# Reshaping a nanobody's interface with Immunity protein 10

The target was Immunity protein 10 from Micromonosporaceae: MPIEFVAHVTGVDDEDCLVAGIAERADGTGRALIFQAGQEPPDDQDVRLGLDTYCLVTENHGTAYGCVRELTIDGDRLHLEVSADALDDLGLTDTAIRVRLAVPPASIEVLRDHLGRILIYGRADARPAVLRL

The starting binder was a nanobody (VHH): EVQLVESGGGLVQPGRSLTLSCAASGFLIWLFNVGWYRQAPGKQRELVAAIAGGVIKYADSVKGRFTISRDNAKNSIYLQMNSLRPEDTALYYCARSHLIGRYSDKIYWGQGTQVTVSS

Backbone model:
Amino acid sequence: MPIEFVAHVTGVDDEDCLVAGIAERADGTGRALIFQAGQEPPDDQDVRLGLDTYCLVTENHGTAYGCVRELTIDGDRLHLEVSADALDDLGLTDTAIRVRLAVPPASIEVLRDHLGRILIYGRADARPAVLRL
Amino acid sequence: EVQLVESGGGLVQPGRSLTLSCAASGFLIWLFNVGWYRQAPGKQRELVAAIAGGVIKYADSVKGRFTISRDNAKNSIYLQMNSLRPEDTALYYCARSHLIGRYSDKIYWGQGTQVTVSS
Repeated sequence: MPIEFVAHVTGVDDEDCLVAGIAERADGTGRALIFQAGQEPPDDQDVRLGLDTYCLVTENHGTAYGCVRELTIDGDRLHLEVSADALDDLGLTDTAIRVRLAVPPASIEVLRDHLGRILIYGRADARPAVLRL
Repeated sequence: EVQLVESGGGLVQPGRSLTLSCAASGFLIWLFNVGWYRQAPGKQRELVAAIAGGVIKYADSVKGRFTISRDNAKNSIYLQMNSLRPEDTALYYCARSHLIGRYSDKIYWGQGTQVTVSS
């Protein structure tokens, strides 16, 4: 069964690396999806360690690199599909995640901008097969 | 600019309580690993408590006595310290790091607030 939640909070940061977050509740409880990528090309050590992609972090600190197969935002609806082999690392029960973005349209635009930069970071073969922002 | 400003330190007797506050600016605390470290004279800086996403961690020496919390609306982190002991005497730092990856080793520190527990 697809994971579904309503996000009441989004946020971004680009001071050191690119960060974009989507969360169910402002108090930090509930579901959260945080995407992170560097702002400089991966170095040789990053490549050797498999850190040469963006990553996704879930609310229980579950983490997977280069795991996004599909991400679309249509109006206030976000659809995320992750690789099946990332489920255990992310602590997820299904590869499909659907989020209603209950935030201002301007916040959705900022989220689109940051996600577009994050999800293409690093190895080309880790880029989502479907990315519609 | 990233800033972390601690307050609430002081001199207290053993068994008493203190609340430390950390006001963060330049970033959203819920996107990061945030927490409290302390450094006693002649010792290495050590983790006291941290919040990352929905996960809270405590050092073994403070479990049951200290409580970390955050207020996202005020962009602030707190440390409630109960049943204070002389060994809790230290300079307490608010800290921020990225949740994962090689950036998690880059820690931004506040200036620190002194807690002294003495008879």

Residues are numbered sequentially along each chain, not by an antibody scheme. Every structure and outcome here reflects a computed view of the interface, and none was measured in a laboratory.

The site spanned several target strands and their neighbouring loops. The binder's CDR1 loop lay over a largely nonpolar target patch that included Val9, Gly11, Val19, Gly21 and Ile34, while CDR2 met the target loop from Glu59 to His61. CDR3 reached target Gln36, Cys55 and Val57, along with the acidic Asp16, Asp43 and Asp46. Each step was built on and compared with the current lead, the best design up to that point.

1. Swapping binder leucine 28 to glutamine and leucine 31 to phenylalanine, both in CDR1, was predicted to diminish binding. Gln28 touched target Val9 instead of Gly11. Phe31 left target Val12 and Val19 and spread onto Thr10, Gly21 and Ile22, which binder Trp30 gave up. The larger ring may have displaced its neighbour, although the effects of the two swaps could not be separated. Neither was kept.

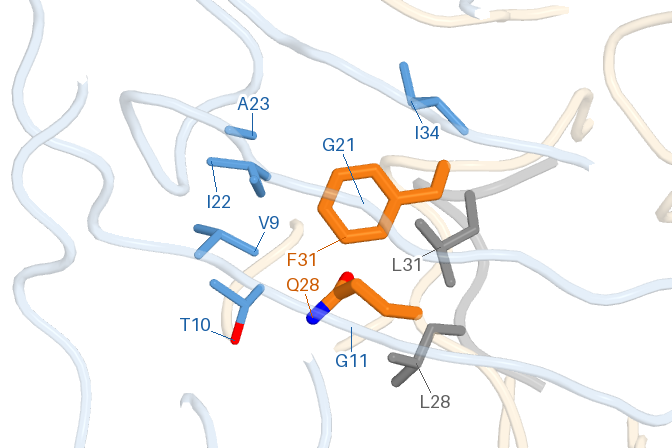
Leucine 28 to glutamine and leucine 31 to phenylalanine, with old side chains in gray, new ones in orange, and target residues including Val9, Gly11 and Ile34 in blue. Dashes in these pictures mark polar contacts in a single prediction; the text goes by what most predictions agree on, which may be fewer bonds.

2. With binder leucine 31 changed to valine, predicted affinity decreased sharply. Leucine had rested against target Gly11, Val12, Val19 and Ile34, whereas valine reached only Val19. Both side chains are hydrophobic, so the loss probably came from shape: valine is one carbon shorter and branches closer to the backbone. The starting design remained the current lead.

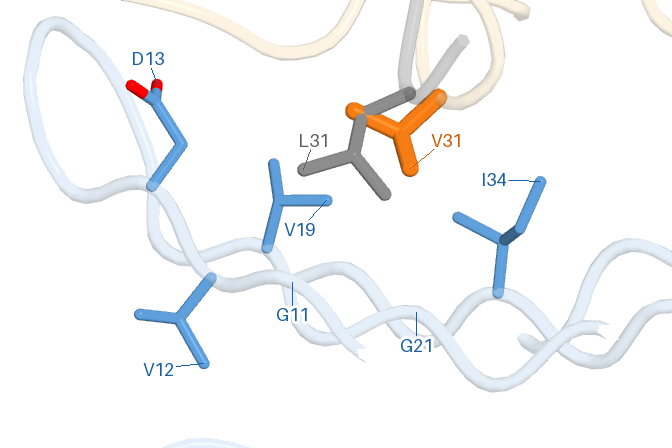
Leucine 31 to valine, beside target Gly11, Val12, Val19 and Ile34.

3. In CDR3, the swap of histidine 98 to glycine made the modelled interaction much weaker. The histidine had lain against target Asp16, Cys17 and Gln36, and glycine held no lasting contact. Binder Leu99 also slipped off target Ile34 and Val57. Removing the side chain likely left a gap and loosened the loop, and the swap was dropped.

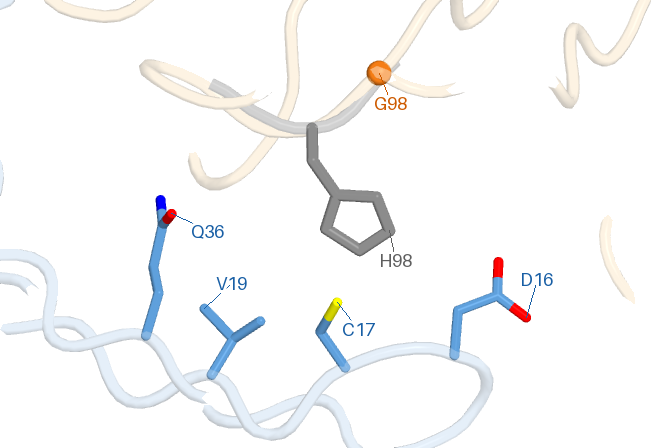
Histidine 98 to glycine, with target Asp16, Cys17, Val19 and Gln36.

4. Changing tyrosine 103 to proline in CDR3 was predicted to stabilize the complex. Tyrosine had touched target Cys17 and Gly38, while proline settled against Gln45 and Leu49 on a target helix. Next door, binder Arg102 gained hydrogen bonds to target Tyr121 and the backbone of Leu51, though some packing was lost elsewhere. Proline restricts the backbone and may have favored a loop shape suited to these new partners. This design became the current lead.

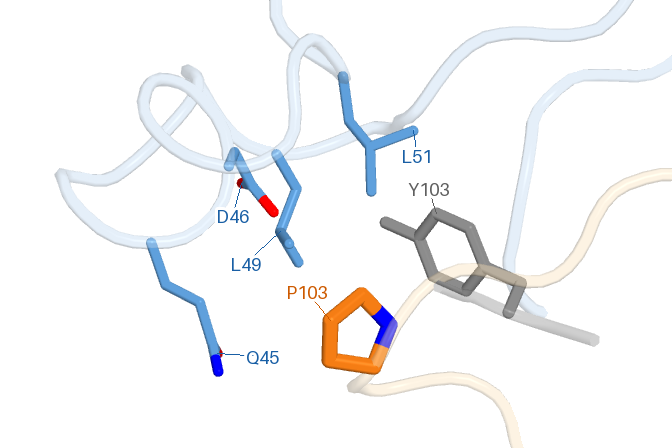
Tyrosine 103 to proline, with the old binder overlaid on the new pose near target Gln45, Asp46, Leu49 and Leu51.

5. Predicted affinity stayed about level when CDR1 phenylalanine 32 was changed to asparagine. The ring had leaned on target Asp13, and the amide formed a hydrogen bond with that same residue. A polar partner suits an aspartate, but hydrogen bonds must compete with water, so this one may only have offset the lost packing. Phe32 was retained.

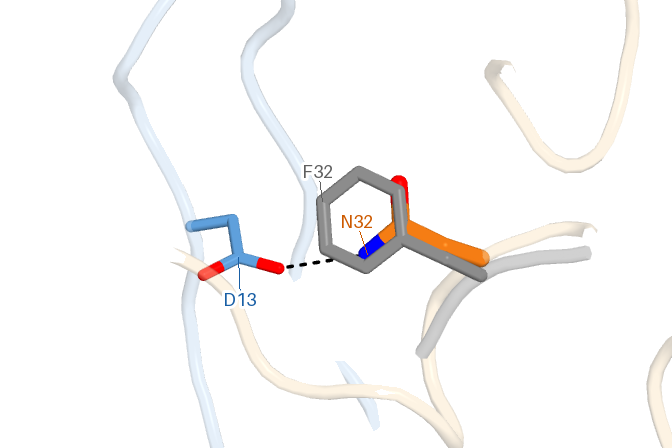
Phenylalanine 32 to asparagine, next to target Asp13.

6. The CDR2 swap of valine 55 to histidine left the modelled interaction essentially unchanged. Contact shifted from target Asn60 to His61, which binder Ala52 now touched too, while framework Asn72 lost its hydrogen bond to the backbone of target Ala26. Gains and losses apparently balanced, and the current lead stood.

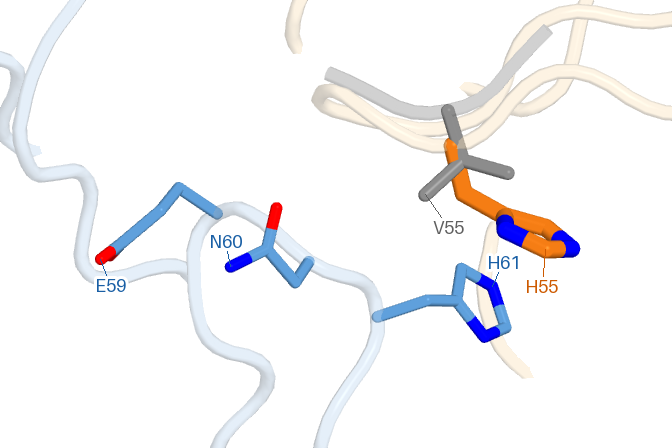
Valine 55 to histidine, alongside target Glu59, Asn60 and His61.

7. At the same binder position, valine 55 to isoleucine made no appreciable difference to predicted binding. Isoleucine sat against target Asn60 just as valine had, and its extra carbon found no new partner. Together with the previous step, this suggested a tolerant position where added bulk earned little. Val55 stayed.

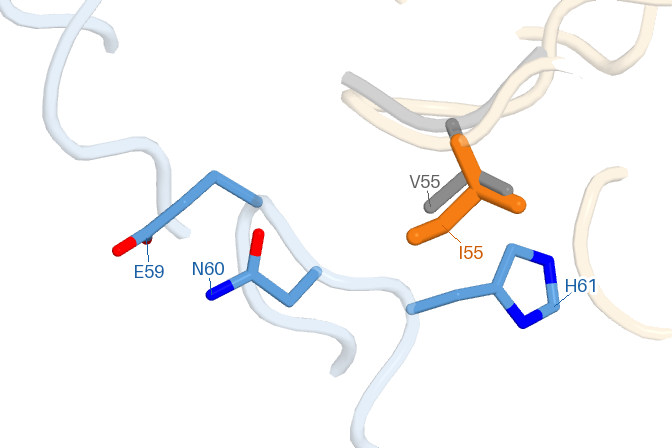
Valine 55 to isoleucine, with target Glu59, Asn60 and His61.

8. A design with CDR3 histidine 98 changed to asparagine was predicted to bind more tightly. Histidine had touched target Cys17 and Gln36 in the current lead, whereas asparagine kept Cys17 and added a hydrogen bond to Asp16. Binder Arg96 moved its salt bridge from target Asp16 to Asp13, and binder Phe32 reached target Val19. Unlike glycine, the compact amide could donate a hydrogen bond to the acidic loop, which plausibly helped even though binder Asp105 came near the like charge of target Asp16. The swap was carried forward.

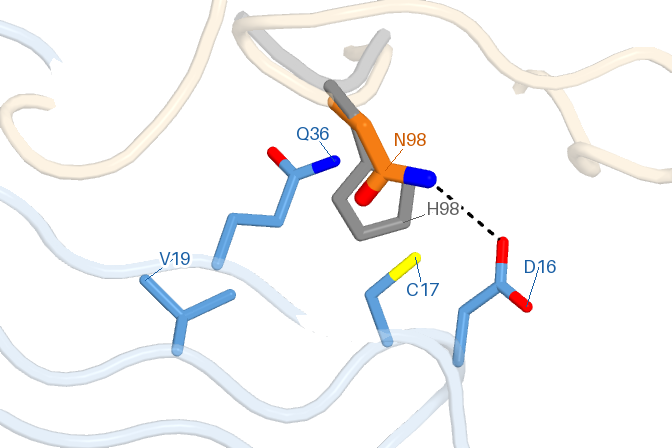
Histidine 98 to asparagine, among target Asp16, Cys17, Val19 and Gln36.

9. Swapping phenylalanine 27 to histidine in CDR1 was predicted to destabilize the complex. Both residues only grazed target Asp13, so their direct contacts did not explain the result. Elsewhere, the salt bridge from binder Arg96 to target Asp13 disappeared, as did the contacts of binder Phe32 with target Val19 and binder Tyr108 with target Glu15. Phe27 may have supported the loops from within the nanobody, and it was left in place.

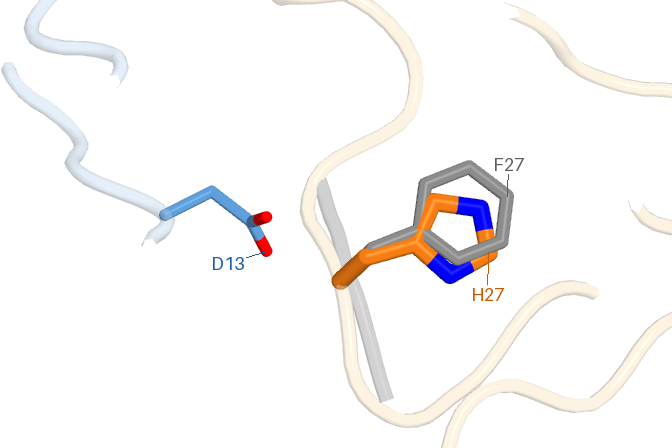
Phenylalanine 27 to histidine, near target Asp13.

10. Two CDR3 swaps, arginine 96 to serine and arginine 102 to lysine, together decreased predicted affinity. Serine lost the salt bridge to target Asp13. Lysine preserved the bridge to target Asp46 but lacked arginine's hydrogen bonds to Tyr121 and the Leu51 backbone, and binder Pro103 drew away from the target helix. Lysine matches arginine's charge without its broad array of hydrogen bond donors, which may have mattered here. Either swap could have caused the decline, and both were discarded.

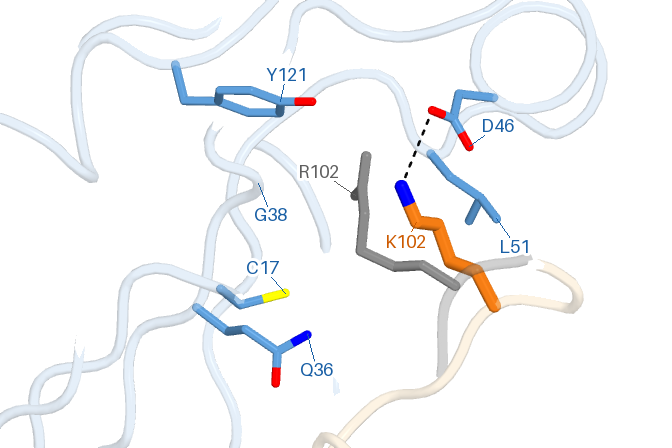
Arginine 102 to lysine, with target residues including Asp46, Leu51 and Tyr121.

11. With CDR1 leucine 31 changed to threonine, the nanobody was predicted to bind far more weakly. No reliable bound arrangement emerged, so the new contacts could not be read. Threonine is short and branched like valine, and it also carries a hydroxyl, making it a likely mismatch for leucine's seat on target Val12, Val19 and Ile34. The current lead kept Leu31.

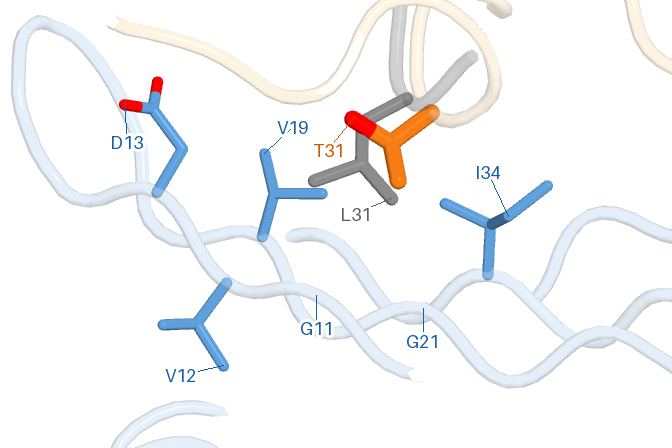
Leucine 31 to threonine, shown with target Gly11, Val12, Val19 and Ile34.

12. The modelled interaction got weaker when CDR3 leucine 99 was swapped to arginine. Leucine had nestled against target Ile34 and Val57 while its backbone hydrogen-bonded to His61. Arginine kept only Ile34, and binder Leu31 lost its own contact with that target residue. A long, charged side chain probably fitted poorly in this nonpolar spot where two binder loops met. The swap was set aside.

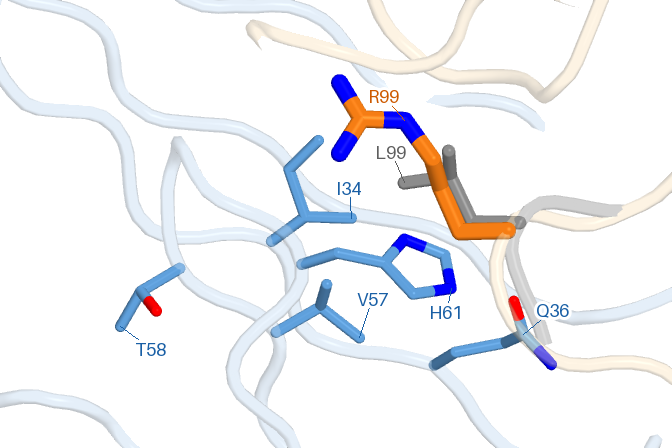
Leucine 99 to arginine, near target Ile34, Gln36, Val57 and His61.

13. Changing isoleucine 29 to valine in CDR1 had little effect on predicted affinity. Neither side chain made a persistent contact with the target, and the surrounding contacts held. The nanobody seemed to tolerate this small trim away from the binding surface, and the current lead was unchanged.

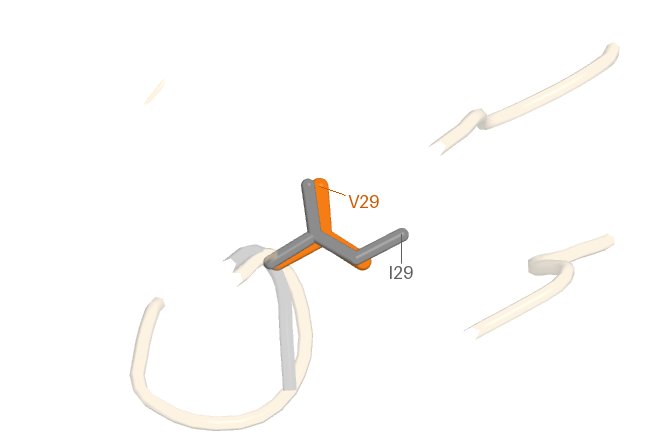
Isoleucine 29 to valine, with no target residue close enough to be drawn.

14. Swapping tryptophan 30 to methionine in CDR1 and proline 103 to glutamine in CDR3 was predicted to diminish binding greatly. Tryptophan had covered target Val9, Thr10, Gly21, Ile22, Ala23 and Ile34, but methionine touched only Val9. Glutamine gained a hydrogen bond to target Asp43 and stayed on Gln45, while losing Leu49 and Leu51. Losing the broad ring and losing the rigid proline were both plausible causes, and this step could not separate them. Neither swap was adopted.

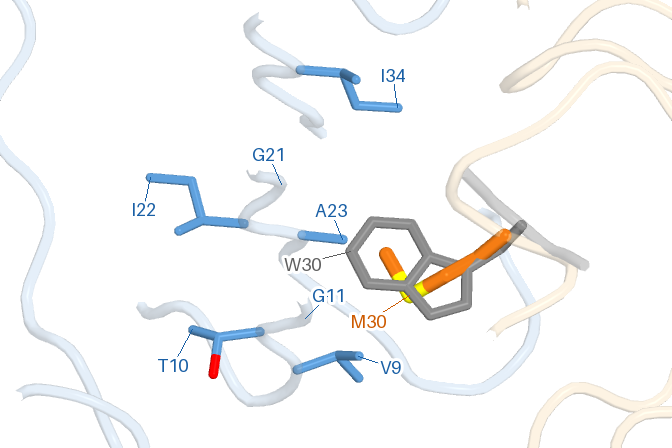
Tryptophan 30 to methionine, over target residues including Val9, Gly21, Ala23 and Ile34.

15. The pairing of glycine 54 to glutamine in CDR2 with isoleucine 100 to valine in CDR3 was predicted to boost binding. Gln54 preserved glycine's backbone hydrogen bond with target Glu59, rested against that residue, and added hydrogen bonds to the backbone of target Gly28 and Gly30. Val100 gave up target Val57 but kept Cys55, Thr63 and its backbone bond to Gln36. Binder Ala52 and Asn98 also gained contact with target His61 and Gln36, respectively. The new hydrogen bonds offered a possible explanation, but neither swap was tried alone. Both were kept.

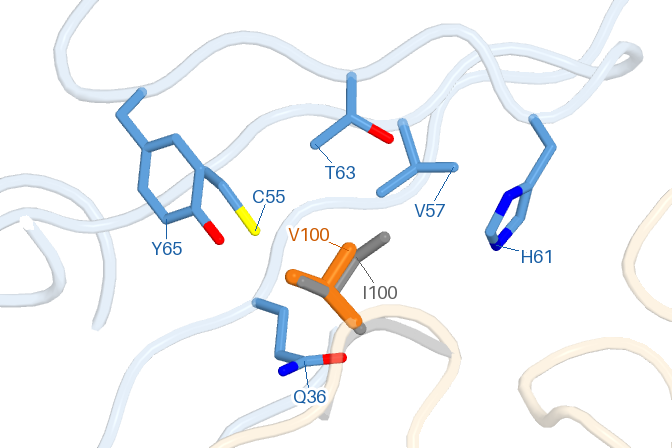
Isoleucine 100 to valine, with target residues including Gln36, Cys55, Val57 and Thr63.

The best design overall carried Gln54, Asn98, Val100 and Pro103, and it was predicted to bind far more tightly than the starting nanobody, with a confidently modelled interface.

Its sequence was: EVQLVESGGGLVQPGRSLTLSCAASGFLIWLFNVGWYRQAPGKQRELVAAIAGQVIKYADSVKGRFTISRDNAKNSIYLQMNSLRPEDTALYYCARSNLVGRPSDKIYWGQGTQVTVSS

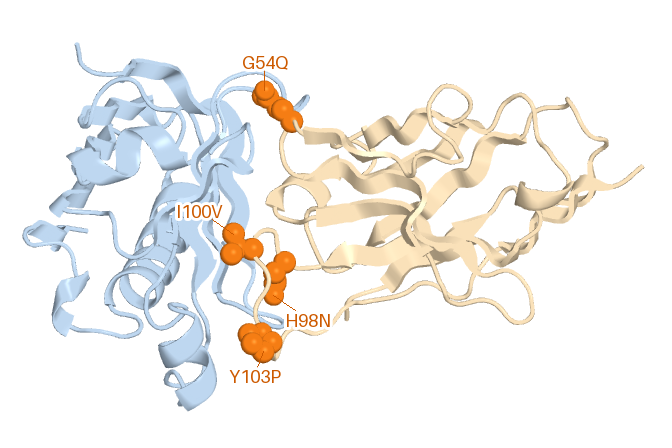
The whole final complex, with the target in pale blue, the binder in pale orange and the side chains that differ from the start as orange spheres.

Taken together, the predictions favored a hydrophobic core of binder Trp30, Leu31 and Leu99 on the target strands around Ile34. Position 31 appeared to need leucine's reach, since valine and threonine were both very costly, and position 99 did better with leucine than with a charged arginine. The case for a broad aromatic ring at 30, and against one at 31, rested on paired swaps and was less certain.

Around that core, the predictions favored well-placed polar groups: binder Asn98 facing target Asp16 and, on evidence from paired swaps, binder Arg96 and Arg102 facing target Asp13 and Asp46. They also preferred a proline at binder position 103 against the target helix, and the combination of a glutamine at 54 reaching target backbone with a compact valine at 100. Binder positions 29, 32 and 55 tolerated the swaps tried without a predicted gain. The changes to avoid were shortening or charging the hydrophobic core, stripping the side chain from position 98, and replacing Phe27 with histidine, even though that binder residue hardly met the target.